Scientist: The target is a bacterial type II toxin-antitoxin system RelE/ParE family toxin: MQIRWLPSAAEDLEGIHEYLSSNHPNYAARTIRAIYEAVQGLRRFPYRGRPTSEPGVRVMQLPRSPYLIFYRLHEGAIEVLYIRHGAQDNPL

The starting nanobody, numbered sequentially along its chain, is: QVQLVESGGGLVQAGGSLRLSCAASGSILYIPEMGWYRQAPGKERELVAAITGKSGTIYADSVKGRFTISRDNAKNTVYLQMNSLKPEDTAVYYCNFLVFARSRGVIVLEDYWGKGTPVTVSS

Colleague: Every structure and binding outcome here is a computational prediction, not a measurement.

Scientist: What does Y30H+F100H do to the starting design?

Colleague: It gives a large predicted loss. Y30 in CDR1 lay against the target's E14 and H17, hydrogen-bonding to the latter, while F100 in CDR3 covered the target's W5, A10 and L13. The variant has no reliable pose. Histidine may be too polar for that hydrophobic patch, but either mutation could be responsible.

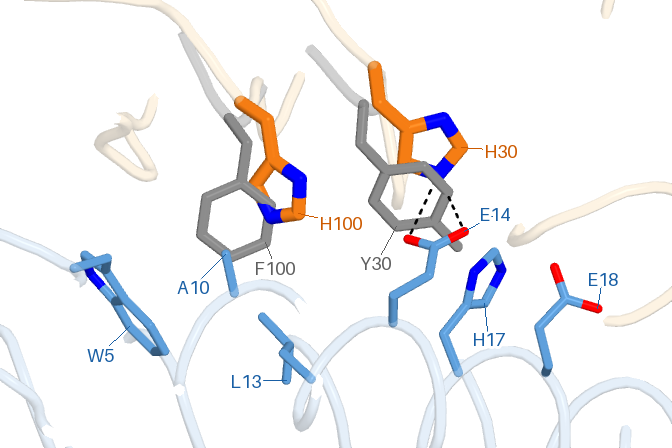
Y30H+F100H near the target's W5, L13, E14 and H17, with old side chains gray, new ones orange and target residues blue. In every panel, a dashed line is a polar contact in that particular model; only those that persist from model to model count as bonds in the text.

Scientist: What about L98S alone?

Colleague: It is predicted to bind much more weakly. L98 in CDR3 rested against the target's Y36, and with serine no dependable complex emerges. A small polar side chain probably cannot replace leucine's hydrophobic contact with that ring.

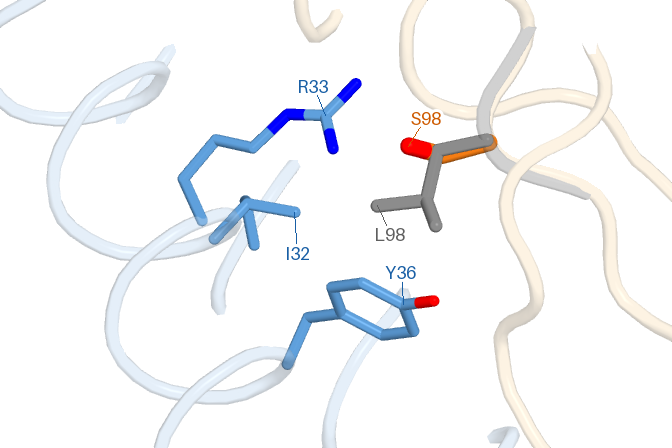
L98S laid onto the earlier pose, beside the target's I32, R33 and Y36.

Scientist: And Y30F+T57D+L98Y+E110A?

Colleague: That comes out far behind in the prediction. F30 reaches the target's L13 and I32 but cannot make tyrosine's hydrogen bond, and Y98 meets the target's R33 instead of Y36. D57 and A110 give up only marginal contacts. The pose shifts, breaking the backbone pairing between the binder's I107 and the target's W5, which may be costly.

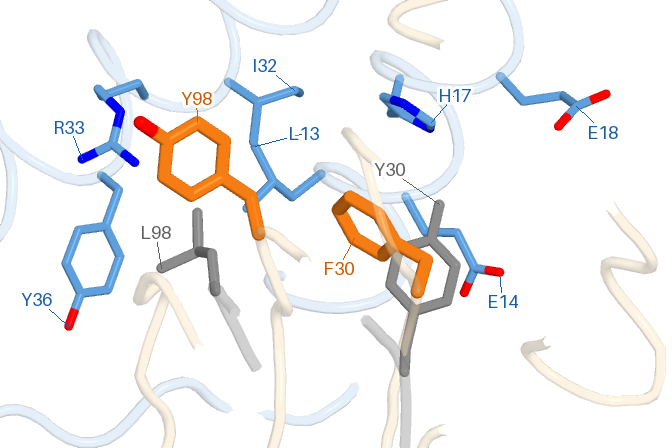
Y30F and L98Y near the target's L13, H17, I32, R33 and Y36.

Scientist: How does P32S+I58N fare?

Colleague: It underperforms badly in silico. S32 in CDR1 adds a hydrogen bond to the target's H17, and N58 in CDR2 settles against the target's P25. However, the binder's Y30 and G53 lose their bonds to H17, and its E33 loses a salt bridge to the target's R33. Those losses seem to outweigh the additions.

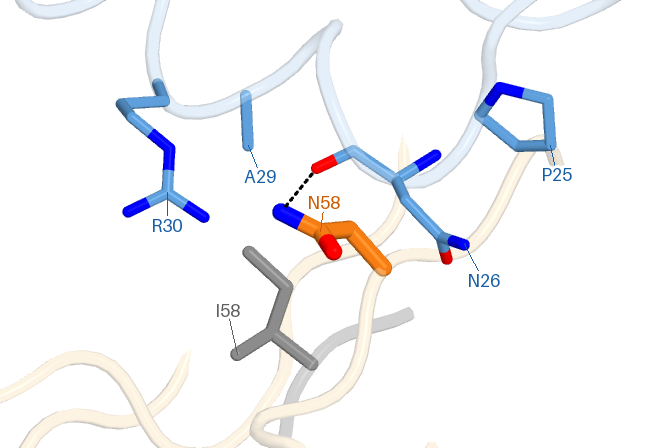
I58N near the target's P25, N26 and A29.

Scientist: What happens with G56L+L98W?

Colleague: It is expected to reduce affinity sharply. G56 in CDR2 only grazed the target's P25, L98 met the target's Y36, and the variant cannot be placed with confidence. Tryptophan may be too bulky here, though replacing a flexible glycine could also distort CDR2.

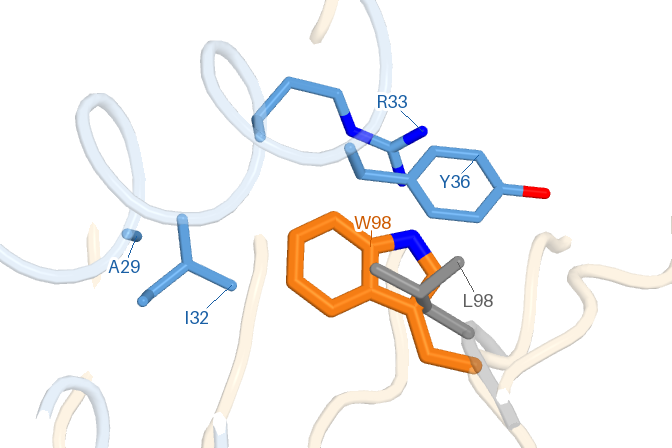
L98W near the target's A29, I32, R33 and Y36.

Scientist: Does T52L change anything?

Colleague: The prediction is about level. Threonine in CDR2 touched the target's A29, and leucine also reaches H17 and P25. The binder's G53 loses its backbone bond to H17, perhaps cancelling the benefit. The starting sequence remains the best design so far.

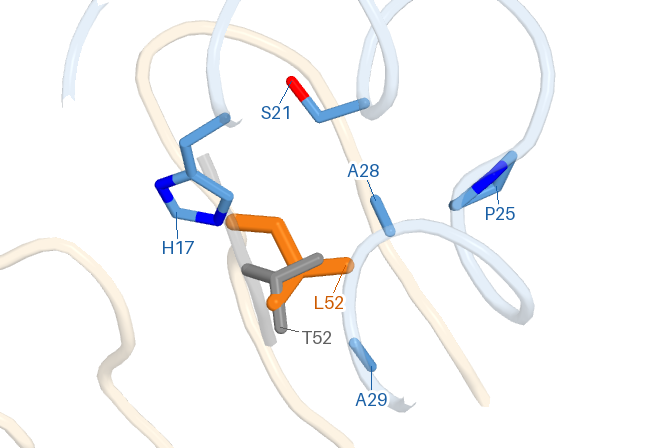
T52L near the target's H17, P25 and A29.

Scientist: And G53L+S55L, also in CDR2?

Colleague: The pair is a predicted loss. L53 keeps the backbone bond to the target's H17 and leans against that residue, but L55 finds no lasting partner where serine brushed the target's S21. The binder's Y30 trades its bond to H17 for one to the target's A10 backbone. The contacts don't clearly explain the decline.

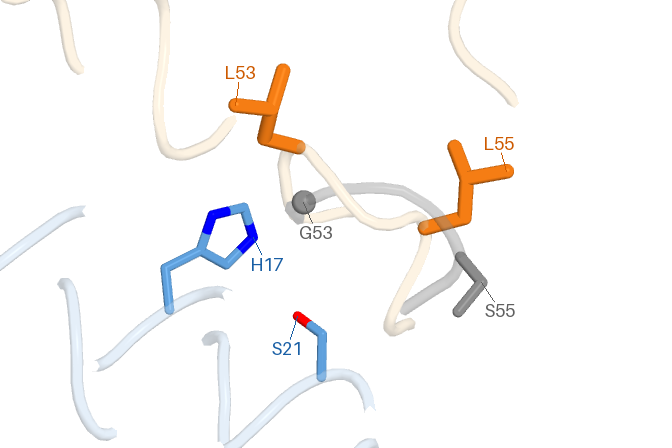
G53L+S55L near the target's H17 and S21.

Scientist: What does Y30K do?

Colleague: It is predicted to bind more tightly, and becomes the best design so far. Lysine gives up tyrosine's contacts with the target's H17 and forms a salt bridge with the target's E14. The binder's T52 also gains a hydrogen bond to the target's E18. A positive charge plausibly suits this acidic stretch of helix.

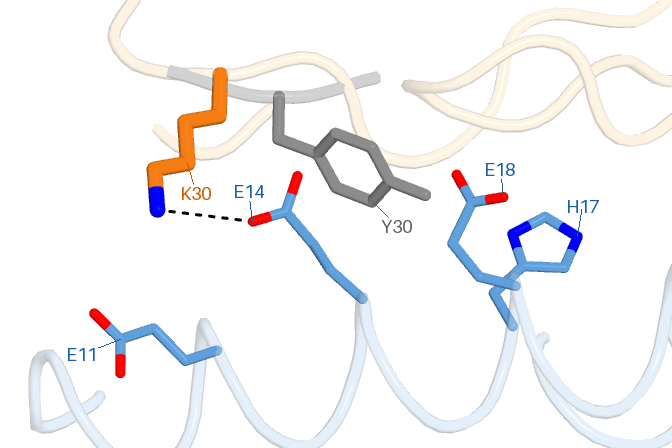
Y30K near the target's E11, E14, H17 and E18.

Scientist: Building on that, what about T52V+D111N?

Colleague: It comes out ahead in the prediction, so both mutations carry forward. V52 cannot make threonine's bond to the target's E18, and sits against H17, S21 and A29. N111 in CDR3 turns a salt bridge with the target's R33 into a hydrogen bond, while staying against Y36. The binder's P32 and E33 gain contact with the target's I32. Closer nonpolar contact may help, but neither mutation is tested alone.

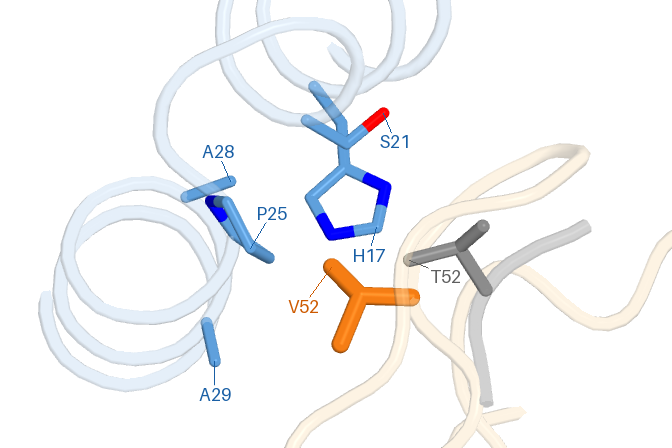
T52V near the target's H17, S21 and A29, with the old binder laid onto the new pose.

Scientist: How about K30S+E33I?

Colleague: Predicted binding is essentially unchanged, and neither is kept. S30 replaces the salt bridge to the target's E14 with a hydrogen bond. I33 in CDR1 gives up glutamate's polar bonds to the target's H17 and R33, but lies against A29, I32 and R33. Neither salt bridge appears indispensable, although opposing effects could be cancelling.

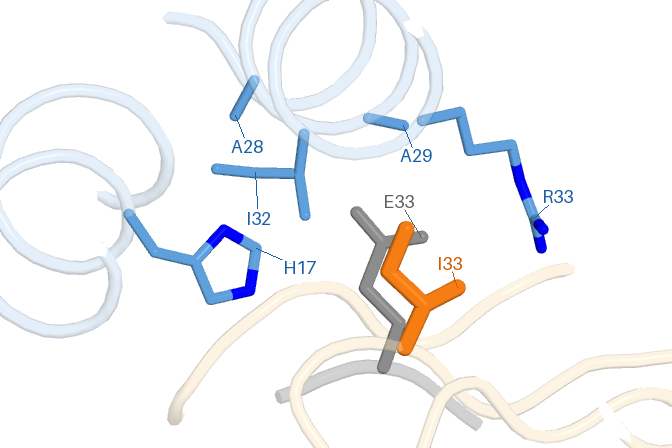
E33I near the target's H17, A29, I32 and R33.

Scientist: And P32L+E33I+F100L+V106A?

Colleague: This outperforms the best design so far in silico and takes its place. Proline touched only the target's I32, whereas L32 also reaches L13 and H17, with a backbone bond to H17. I33 again lies against the target's A29, I32 and R33. In CDR3, L100 loses the target's W5 but keeps A10, L13 and E14, and A106 still meets R4. The binder's framework Y37 gains a hydrogen bond to R33, while N111 loses its own. A broader hydrophobic surface between the target's helices may explain the gain, though the credit belongs to the set.

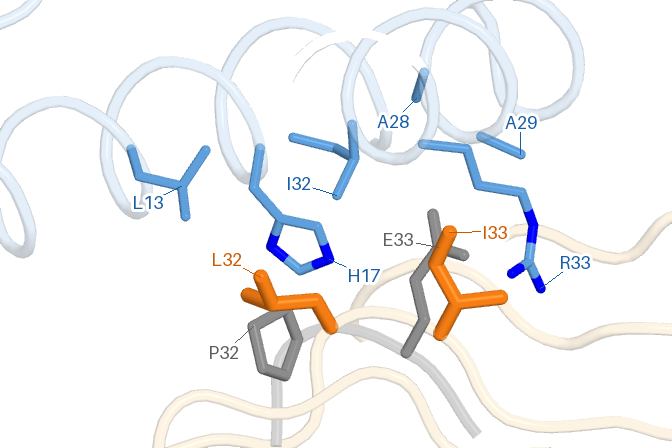
P32L and E33I near the target's L13, H17, A29, I32 and R33.

Scientist: From there, what does I31L+T57V+N96Q+L100D do?

Colleague: It brings a large predicted loss, with no trustworthy pose. I31 and T57 were peripheral, but N96 hydrogen-bonded to the target's R33, and L100 covered the target's A10, L13 and E14. I suspect aspartate, a negative charge beside hydrophobic residues and a glutamate, though this step cannot isolate it.

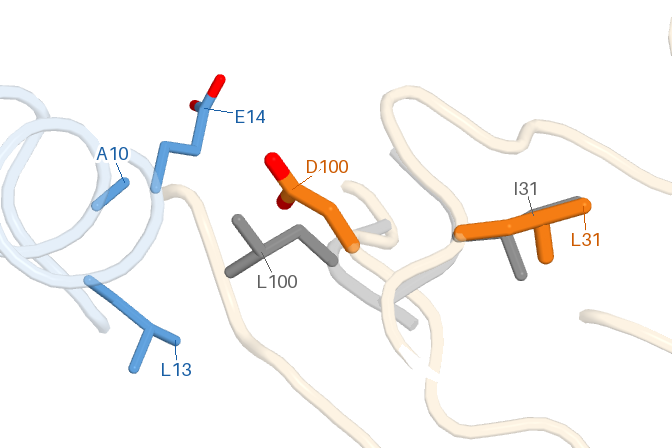
L100D and I31L laid onto the earlier pose, near the target's A10, L13 and E14.

Scientist: What about I107D?

Colleague: It is expected to reduce affinity greatly. I107 in CDR3 paired backbone to backbone with W5 on the target's strand, while its side chain lay against W5, P7 and A10. With aspartate, no convincing pose remains. Burying a charge there is probably costly, and aspartate also suits strands less well.

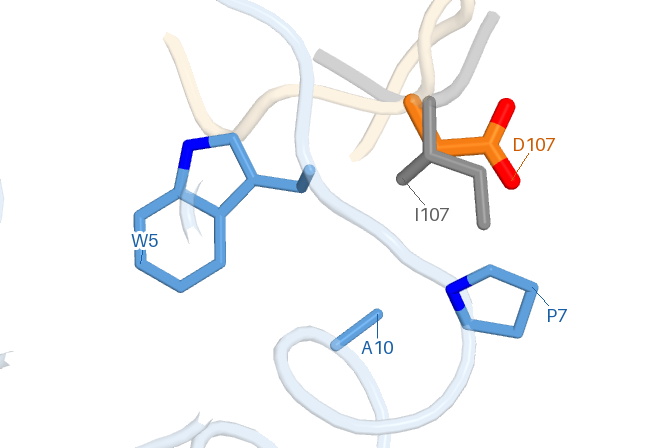
I107D laid onto the earlier pose, beside the target's W5, P7 and A10.

Scientist: How does L32I+L109I compare?

Colleague: It falls far behind in the prediction. I109 in CDR3 keeps leucine's contacts with the target's W5, L13 and Y36. At binder position 32, however, isoleucine retains H17 while losing the target's L13 and I32, and the binder's L98 loses I32 and R33. K30 regains its salt bridge, which had lapsed. Branching nearer the backbone may spoil the fit, so hydrophobicity alone seems insufficient.

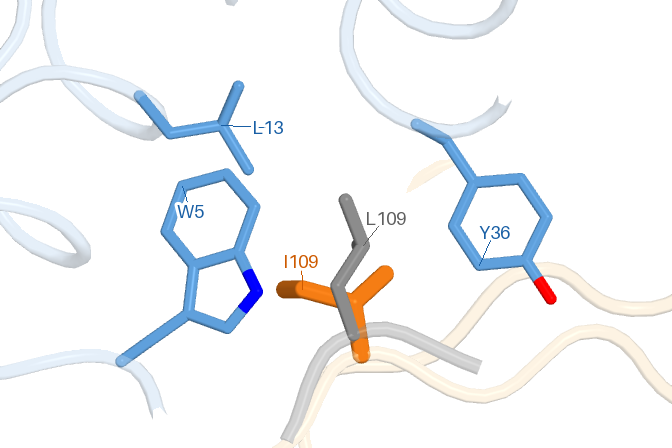
L109I near the target's W5, L13 and Y36.

Scientist: And E110Q?

Colleague: It makes no real difference in silico and is not kept. Both side chains at this CDR3 position only skim the target's Y36, so the charge probably matters little.

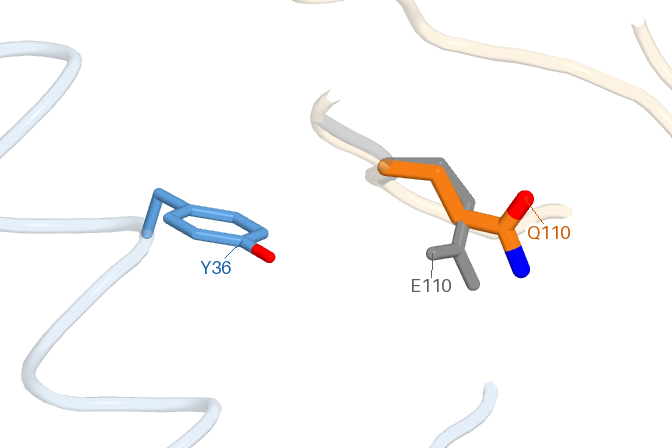
E110Q near the target's Y36.

Scientist: What happens with L32Q+E110D?

Colleague: That variant is predicted to bind more weakly. Q32 keeps leucine's contacts and adds a hydrogen bond to the target's E14, while D110 adds one to the target's Y36. These may not repay the cost of stripping water from an amide placed against the target's L13 and I32, though D110 could also contribute.

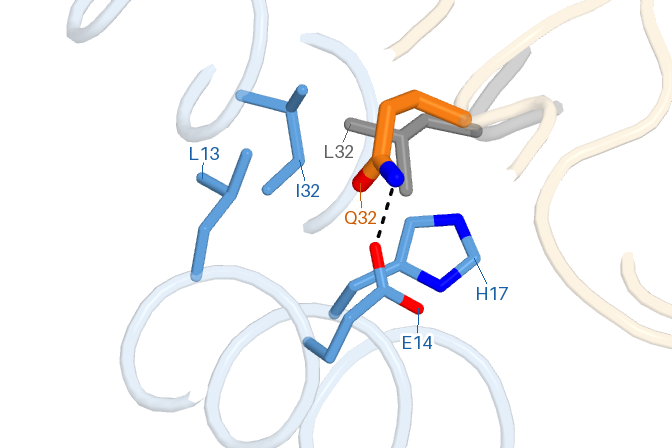
L32Q near the target's L13, E14, H17 and I32.

Scientist: What about T57W+I58A?

Colleague: It underperforms in silico. W57, like threonine, hardly reaches the target, while A58 loses isoleucine's contact with the target's P25 and N26. The binder's L98 also slips off the target's I32 and R33. The added bulk apparently fails to replace what is removed next door.

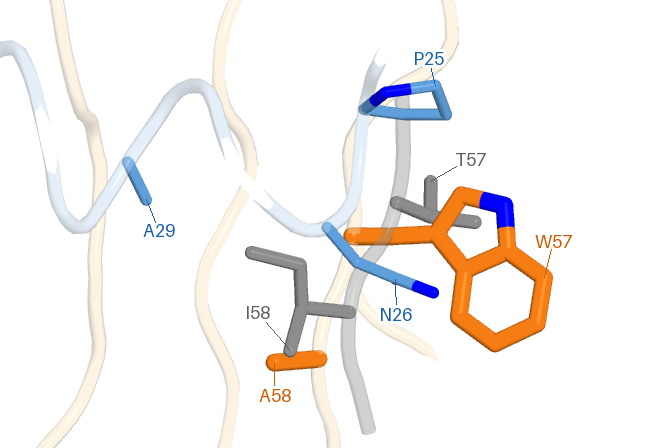
T57W+I58A near the target's P25, N26 and A29.

Scientist: And K30R+M34E+E110G+N111D?

Colleague: It roughly ties in the prediction and is not adopted. R30 meets the target's E14 as lysine did, E34 stays out of steady contact as methionine did, and G110 remains marginal. D111 restores the salt bridge to the target's R33, while V52 loses the target's A29, with no evident net benefit.

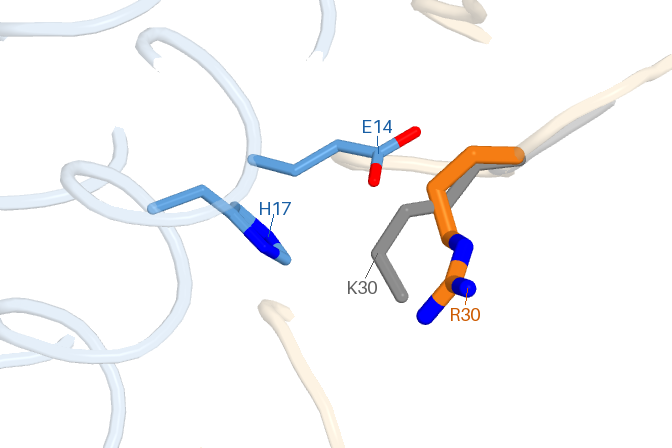
K30R near the target's E14 and H17.

Scientist: Which design is best overall?

Colleague: The one carrying Y30K+P32L+E33I+T52V+F100L+V106A+D111N. It has a confidently modelled interface and is predicted to bind much more tightly than the start.

Its sequence is: QVQLVESGGGLVQAGGSLRLSCAASGSILKILIMGWYRQAPGKERELVAAIVGKSGTIYADSVKGRFTISRDNAKNTVYLQMNSLKPEDTAVYYCNFLVLARSRGAIVLENYWGKGTPVTVSS

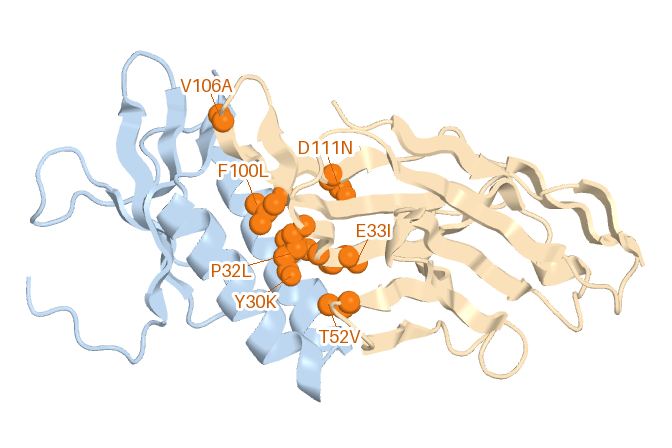
The final complex, with the target pale blue, the binder pale orange and side chains that differ from the start as orange spheres.

Scientist: So what does this target want from a binder?

Colleague: The predictions favor well-fitted aliphatic side chains across its helices and adjoining strand. In CDR3, that means L98 against the target's I32, R33 and Y36, L100 against A10 and L13, and L109 against W5, L13 and Y36, with I107 pairing along the strand at W5. In CDR1, L32 and I33 cover the target's L13, H17, A29 and I32. In CDR2, V52 meets the target's S21 and A29, and I58 meets P25 and N26.

Around that core, they favor lysine at binder position 30 near the target's E14, with arginine apparently tolerated. Hydrogen bonds run from the binder's Y37 and N96 to the target's R33, and from the backbones of L32 and G53 to H17.

They argue most directly against serine at binder position 98 and aspartate at 107. Combined mutations also caution against aromatics at 98, polar residues at 100, glutamine or isoleucine at 32, and trimming 58. Extra hydrogen bonds or salt bridges do not reliably improve predicted binding, so the hydrophobic fit is the thing to preserve.